Study Guide: A Minibinder on a Mixed Polar and Greasy Surface

How can one small protein cover greasy side chains and also satisfy the charged and hydrogen-bonding groups beside them? That is the problem posed by this site on the DUF2259 domain-containing protein from Entomospira. Its strands offer Y68, L73, M215 and M217 alongside the acidic D67 and E231, while a nearby loop presents I188, T189, R190 and S191. The binder is a 76-residue minibinder that meets this surface with helices 2 to 4 and the loop between helices 3 and 4.

Structures and changes in binding alike are computed here; none has been measured. Each step makes one substitution in the current lead, the best design so far.

Target sequence: MIKTLFRLWILPLFIVSTSVWAGDVATFVNMGFSNDATIFFFSQYGYDDHKNEVYAQAIFVDIINNDYTSDGLQYHSIPSIPQSGDTLDGAFLELVERLSSMRKHYNINFANKGRIIYASSVMRETARTFFSKTSENLKFRDFQDNRTFDVTLNQQITNPKASTFTIDFVITKADGSQKSYKVGSPAITRSVSHYEIDRIIVSPSGESLIFIISMRMPTKTGTPNVRYMVEAIKIEK
Starting binder, the first current lead: MTIEEFIERVKNAKDFQELFDIRNEIIEFVKEKIKEDDDEDLKEILKALRQVKGPNFPFEQPRENILLLLESLAKI

This is the structural model for those sequences.
């Protein structure tokens, strides 16, 4: 009787001691556009299990050049081993506090979020990720501006240490006129096993698109990290 | 600054912020070259340099991308 009760106490103790984060998926934060819609500001944050750090990255995007501004890459991290139930936003909150003068310099208005015209369904894509798609086509309509989008993501992911992607898209206006665009580059390799278009945002002026791209990045433990990048492009309104 | 000096600095960059700062210097160098000679290969290299803006991990990948673009630049 007593030995059996002691063993039962030991079993629960071993089970309770595990602290596992369900994947290291960055939290993406749309932090707004500049008032003239030429700068997009975003952040992402999460946990880096390679360095045992809670991290945040904040980026000012030069939309016209599809680049960062010259001082636009901002990074902060805090050494940490998170426990179950801990928030991962500590580095992000500190970083945002430090950037208030840069936000004012770039005339960022956090209320200027743009308008989402496409968002991925994560549940359907996770069920299909085991087959590593190399081409994906999205067709949708922006009812507010009465435009249709035909978007093709192509990726070369056979070598996940040196993978590439491109996005080709066609916008058809209400009058039937069409124009073709491209973002991404086959010349730029990354350590990414799978690319996905997470969201597409129309800028507040209606003259630009932001593609938010999720990247599955291999880890030694087998569960990939998810990180975000953006591609920006000016379009005909 | 010479292309060979840029290559040495990129090889010795310690983190992505340092690499990003060197990339920005290379971009200004290429922009000045384009003013001198309106060359389409220079414009393509400029566009590719601006695409070296992905995540910080792993750091070696953006370094390799820049080194390949510098090699292309040296052939012009």
């Amino acid at each position: 009787m007593i030995k059996t009760l002691f063993r039962l106490w030991i079993l629960p103790l071993f089970i309770v001691s595990t602290s596992v984060w369900a994947g290291d998926v960055a939290t993406f934060v749309n932090m707004g556009f500049s008032n003239d819609a030429t700068i997009f500001f975003f952040s992402q944050y999460g946990y880096d299990d390679h360095k045992n750090e809670v991290y945040a990255q904040a980026i000012f995007v030069d939309i016209i050049n599809n680049d960062y501004t010259s001082d636009g890459l901002q990074y902060h991290s805090i050494p940490s081993i998170p426990q179950s139930g801990d928030t991962l936003d500590g580095a992000f909150l500190e970083l945002v506090e430090r950037l208030s003068s840069m936000r004012k310099h770039y005339n960022i208005n956090f209320a200027n979020k743009g308008r989402i015209i496409y968002a991925s369904s994560v549940m359907r894509e996770t069920a299909r990720t085991f087959f590593s798609k190399t081409s994906e086509n999205l067709k949708f309509r922006d009812f507010q501006d009465n435009r249709t989008f035909d978007v093709t993501l192509n990726q070369q992911i056979t070598n996940p240490k040196a993978s590439t992607f491109t996005i080709d898209f066609v916008i058809t206006k209400a009058d039937g006129s069409q124009k073709s665009y491209k973002v991404g580059s086959p010349a730029i390799t990354r350590s990414v096993s799978h690319y996905e278009i997470d969201r597409i945002i129309v800028s507040p002026s209606g003259e630009s698109l932001i593609f938010i791209i999720s990247m599955r990045m291999p880890t030694k433990t087998g569960t990939p990290n998810v990180r975000y990048m953006v591609e920006a492009i000016k379009i005909e309104k | 600054m010479t292309i060979e000096e840029f290559i040495e600095r990129v090889k010795n960059a310690k983190d992505f912020q340092e690499l990003f700062d060197i990339r920005n210097e290379i971009i200004e160098f290429v922009k000045e070259k384009i003013k001198e000679d309106d060359d389409e290969d220079l414009k393509e290299i400029l566009k590719a340099l601006r695409q070296v803006k992905g995540p910080n991990f792993p750091f070696e990948q953006p370094r390799e991308n820049i080194l390949l673009l510098l090699e292309s630049l040296a052939k012009i």

1. Q: Binder residue 61 lies in helix 4. What does Q61T do, swapping glutamine for a shorter side chain that is still polar?
A: Predicted binding is essentially unchanged, so the current lead keeps Q61. Glutamine hydrogen-bonds to target T189 and S191 and packs against T189 and R190. Threonine keeps the S191 bond and the R190 packing but loses T189. Threonine's remaining polar contact may help offset its shorter reach.

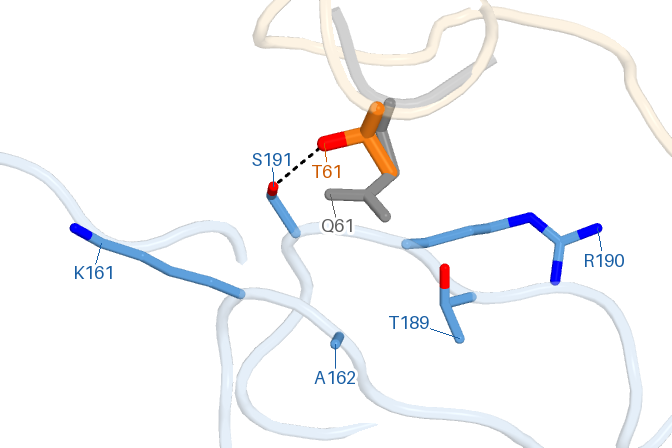
Close-up of Q61T, with the old side chain in gray, the new one in orange and target residues, including T189, R190 and S191, in blue. Here and below, any dashes link polar atoms that lie close in one sampled model; the text goes by what most predictions agree on, which may be fewer bonds.

2. Q: Residue 56 sits in the binder's loop between helices 3 and 4. What follows from N56F, a small polar side chain giving way to a large aromatic one?
A: The substitution is predicted to improve binding, and F56 enters the current lead. Asparagine makes only marginal contact with target Q57, L73 and Y75, whereas phenylalanine packs against L73. A likely reason is that a nonpolar ring suits a leucine better than a polar amide does.

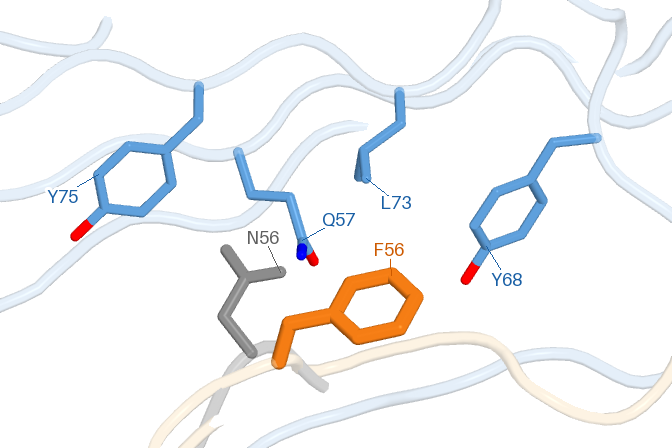
Close-up of N56F with target residues Q57, Y68, L73 and Y75.

3. Q: In helix 2, how does the binder fare with F20S, which puts a small hydroxyl side chain in place of an aromatic ring?
A: It is expected to be a weaker binder, and F20 stays. The phenylalanine packs against target Y68 and L73; serine offers a hydrogen bond to Y68 but no longer covers L73. The new polar contact probably does not make up for the lost nonpolar surface.

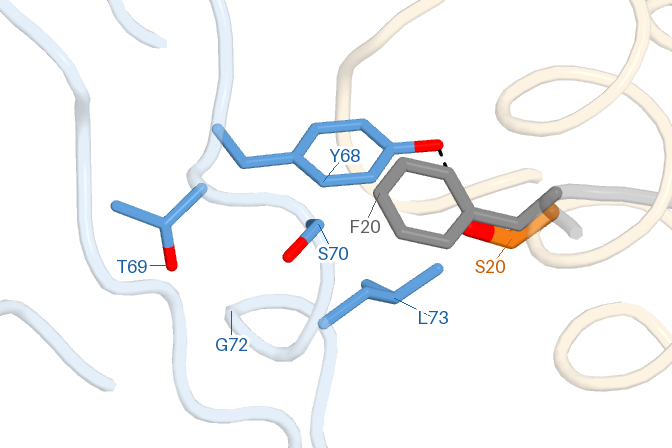
Close-up of F20S with target residues including Y68, S70 and L73.

4. Q: Loop residue 53 is a lysine. What does K53R do, keeping the positive charge but changing the group that carries it?
A: Predicted binding is improved, and R53 joins F56 in the current lead. Both side chains form a salt bridge with target E231, hydrogen-bond to N66 and to the backbone of N66 and V230, and pack on Y68. Arginine also packs on N66 and D67, and its larger, positively charged group plausibly suits a spot beside an acid. Binder F56 meanwhile shifts its packing from L73 to R190.

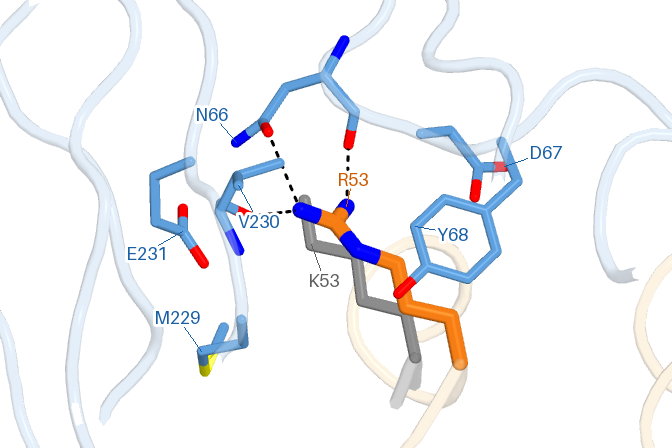
Close-up of K53R with target residues including N66, D67, Y68 and E231.

5. Q: Back in helix 2, what happens with F20V, where the replacement is nonpolar but smaller and not aromatic?
A: Predicted binding is greatly reduced, so F20 remains in the current lead. Valine still packs on target Y68 but gives up L73. Its smaller size may leave too much of this greasy patch uncovered, as serine's may have done. The contacts do not show why the drop is so large.

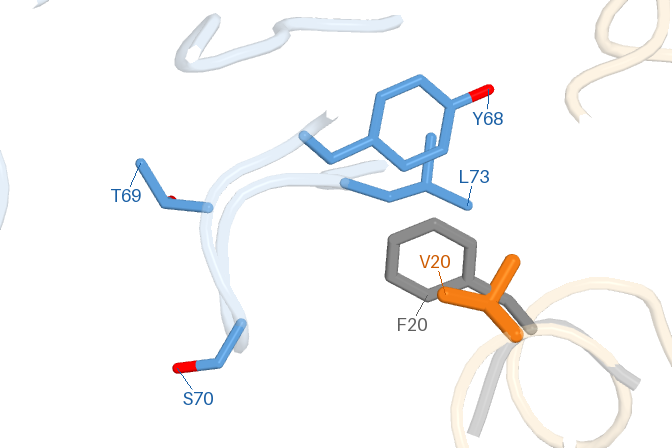
Close-up of F20V with target residues Y68, T69, S70 and L73.

6. Q: Q61T returns in helix 4, now with F56 and R53 present. Does the new setting change its effect?
A: Yes: this time it is expected to be a weaker binder, and Q61 is retained. In this lead, glutamine hydrogen-bonds to the side chain and backbone of target T189 and packs on T189 and R190; threonine keeps only the R190 packing. Here the hydroxyl finds no hydrogen-bonding partner on the target, which may be part of the cost.

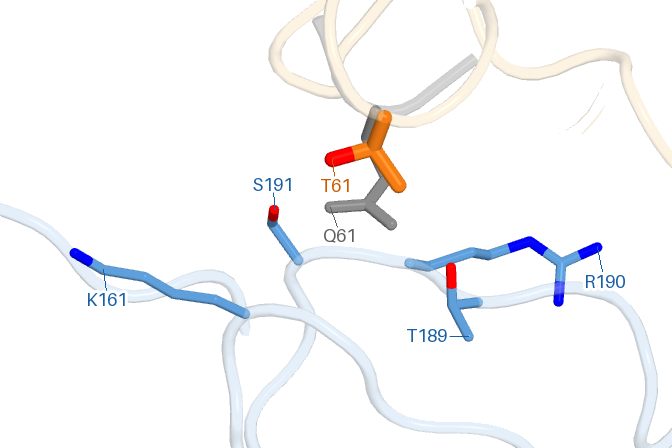
Close-up of Q61T in the later lead, with target residues K161, T189, R190 and S191.

7. Q: In helix 3, what does R50K do, another exchange between two positively charged side chains?
A: It is predicted to impair binding severely, and R50 stays. Arginine packs on target N65 and D67 and forms a salt bridge with D67. Lysine still packs on D67, but the salt bridge and the N65 contact are gone. Positive charge alone seems not to be enough here; arginine's larger charged group probably matters too.

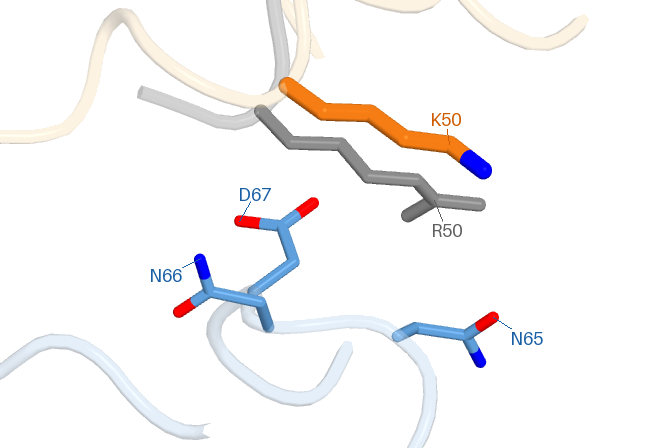
Close-up of R50K with target residues N65, N66 and D67.

8. Q: Residue 61 is tried once more. What does Q61V do, replacing glutamine with a short side chain that cannot hydrogen-bond?
A: The design is expected to be a stronger binder, and V61 enters the current lead with F56 and R53. Valine gives up every T189 contact and packs only on target R190, just as threonine did in step 6. Since the two are similar in size, valine's lack of an unpaired polar group may explain the difference. Binder N24 also gains packing on S70.

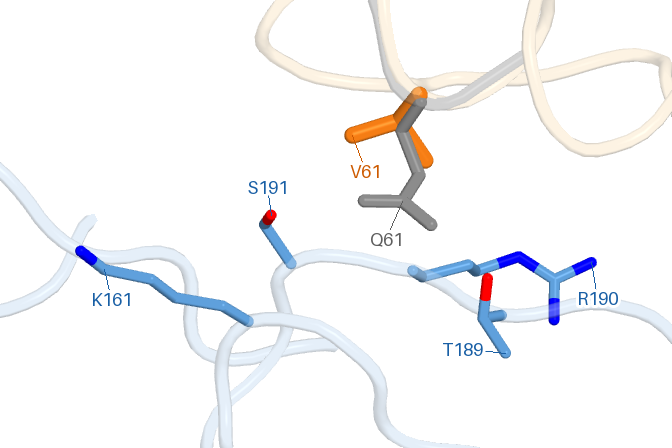
Close-up of Q61V with target residues K161, T189, R190 and S191.

9. Q: I27 is in helix 2, at the edge of the interface. What is the effect of I27V, which trims a nonpolar side chain slightly?
A: Predicted binding is sharply reduced, and I27 is kept. Isoleucine touches target D67 only marginally, and valine has no steady contact at all. Elsewhere, N24 loses its packing on S70, R53 its packing on D67, and G54 its backbone hydrogen bond to Y68. The direct contacts are too slight to explain so large a drop.

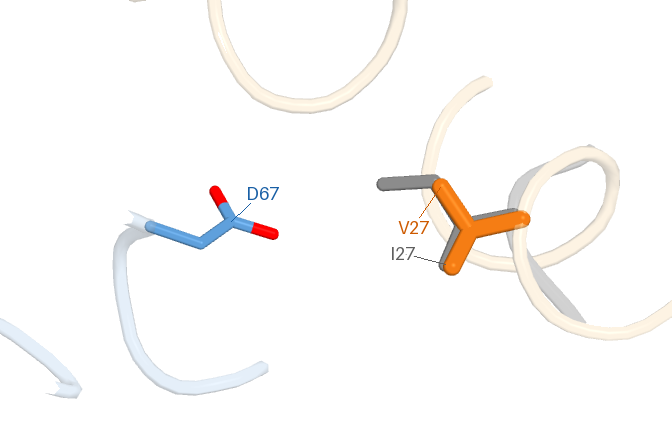
Close-up of I27V with target residue D67.

10. Q: G54 is a loop glycine with no side chain. What does G54F do by adding an aromatic ring there?
A: Predicted binding is about the same, so G54 stays. The backbone of residue 54 keeps its hydrogen bond to target Y68 and adds one to Q57, while the new ring packs on Y68 and L73. In exchange, F16 loses L73, N24 loses its packing on S70, and Q51 loses I188. These gains and losses may roughly cancel.

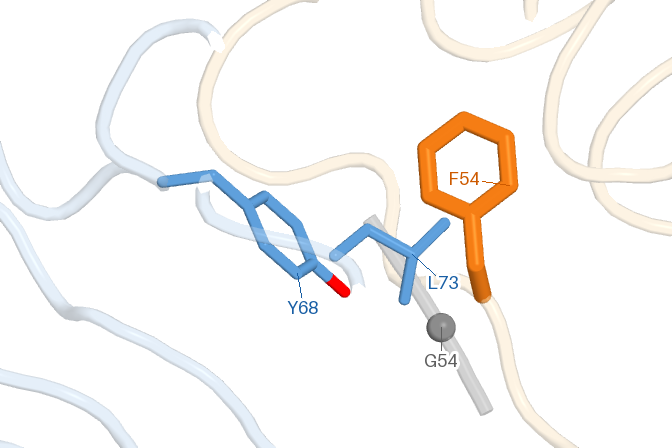
Close-up of G54F with target residues Y68 and L73.

11. Q: Further along the loop, how does F57Q fare, a polar amide in place of a ring?
A: It is expected to be a weaker binder, and F57 is retained. Phenylalanine packs on target H50. Glutamine instead packs on R190 and S191 and hydrogen-bonds to the backbone of S191, so it gains contacts of its own. However, N24 loses its contacts with S70, and R50 its salt bridge with D67, which may outweigh them.

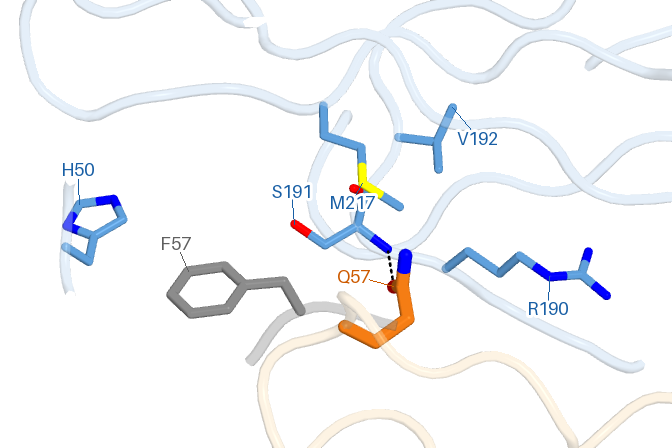
Close-up of F57Q with target residues including H50, R190 and S191.

12. Q: Q17 lies in helix 2, near the greasy strand residues. What does Q17F do by adding a large nonpolar side chain?
A: Predicted binding is reduced, and Q17 stays. Glutamine hardly meets target L73, while phenylalanine packs on both L73 and Y75. Yet R53 loses its packing on D67, G54 its backbone hydrogen bond to Y68, and F56 its packing on I188. The local gain may come at the expense of neighboring contacts.

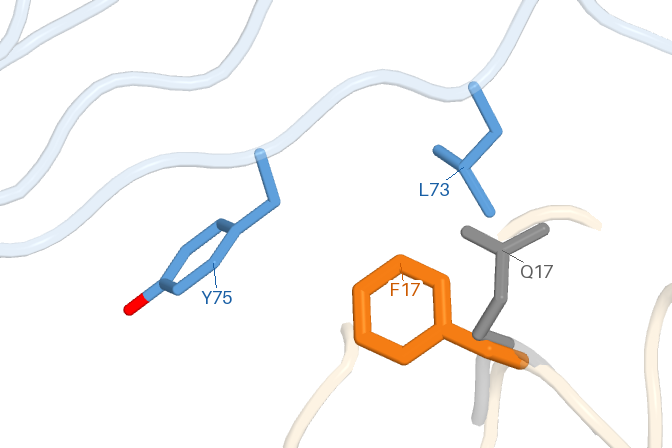
Close-up of Q17F with target residues L73 and Y75.

13. Q: At loop residue 52, what does V52L do, making a nonpolar side chain a little larger?
A: It is predicted to impair binding strongly, so V52 remains. Both side chains make only a faint contact with target I188. Elsewhere, F16 loses L73, N24 loses its packing on S70, and F56 loses I188. Nothing at position 52 itself accounts for the result.

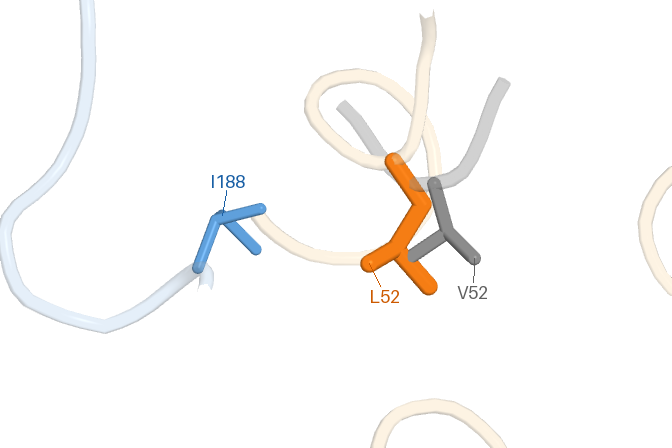
Close-up of V52L with target residue I188.

14. Q: What does F56M do in the loop, exchanging a ring for a flexible nonpolar chain?
A: The design is expected to be a much weaker binder, and F56 is kept. Phenylalanine packs on target I188 and R190; methionine holds on to R190 only. With greasy character present in both, the aromatic ring itself may be what suits this spot.

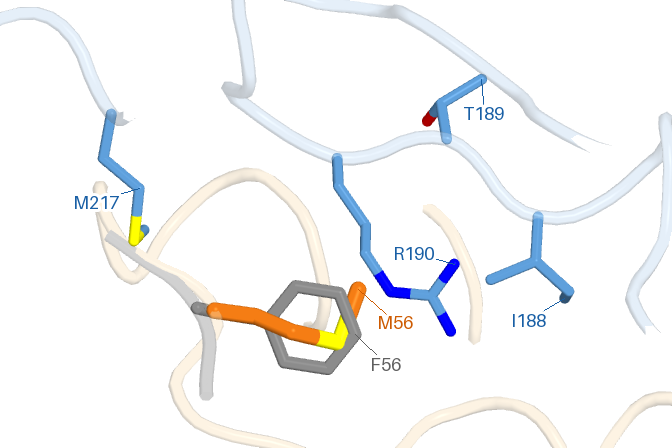
Close-up of F56M with target residues I188, T189, R190 and M217.

15. Q: In helix 4, how does V61M turn out, where the nonpolar side chain grows longer?
A: Predicted binding is reduced, and V61 stays. Methionine packs on target T189 as well as R190, so it touches more than valine does. But N24 loses its packing on S70, and F57 its packing on H50. Perhaps the longer chain fits less well; the direct contacts alone would not suggest a loss.

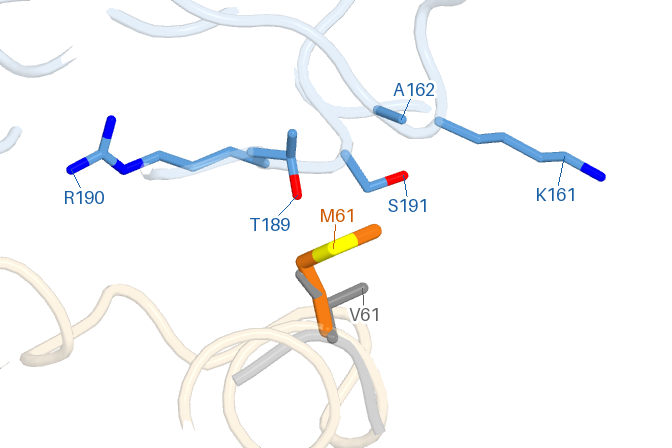
Close-up of V61M with target residues including T189, R190 and S191.

16. Q: In helix 3, what does Q51N do, keeping the amide but shortening the side chain?
A: Predicted binding is unchanged, so Q51 stays in the lead. Both residues pack on target I188 and hydrogen-bond to E231. Asparagine adds packing on S185 and hydrogen bonds to R190, while N24 loses its packing on S70. The shared amide chemistry may be why little changes.

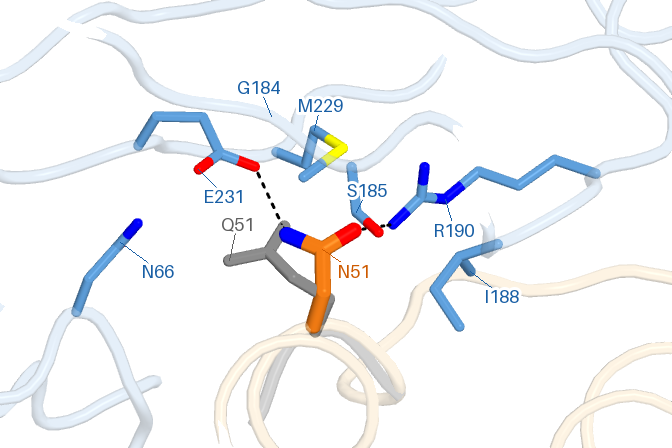
Close-up of Q51N with target residues including S185, I188, R190 and E231.

The best design overall is the lead set in step 8, which carries N56F, K53R and Q61V. It is predicted to be a far stronger binder than the starting design.

Final binder: MTIEEFIERVKNAKDFQELFDIRNEIIEFVKEKIKEDDDEDLKEILKALRQVRGPFFPFEVPRENILLLLESLAKI

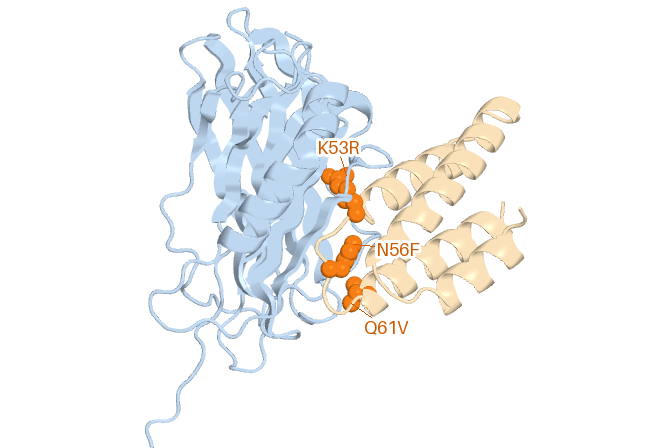
The whole final complex, with the target in pale blue, the binder in pale orange and the side chains that differ from the start as orange spheres.

What does this target want from a binder? The predictions favor arginine at binder positions 50 and 53, near D67 and E231; lysine ranks lower at both, despite its equal charge. Over Y68 and L73, position 20 favors phenylalanine, with serine and valine both predicted to be weaker. Position 56 favors phenylalanine over asparagine and methionine, and position 57 favors it over glutamine.

Position 61, beside R190, is subtler. Valine is favored over glutamine, threonine and methionine, which points to a side chain both short and nonpolar, though threonine's effect varied with the lead. Positions 51 and 54 tolerate the one change tried at each.

The predictions also advise against judging a substitution by its own contacts alone. Q17F and V61M add packing yet rank lower, and small changes at I27 and V52 are costly for reasons the contacts leave open. F16, R23, N24 and N65 also touch the target, but no substitution tests them, so their importance remains an inference.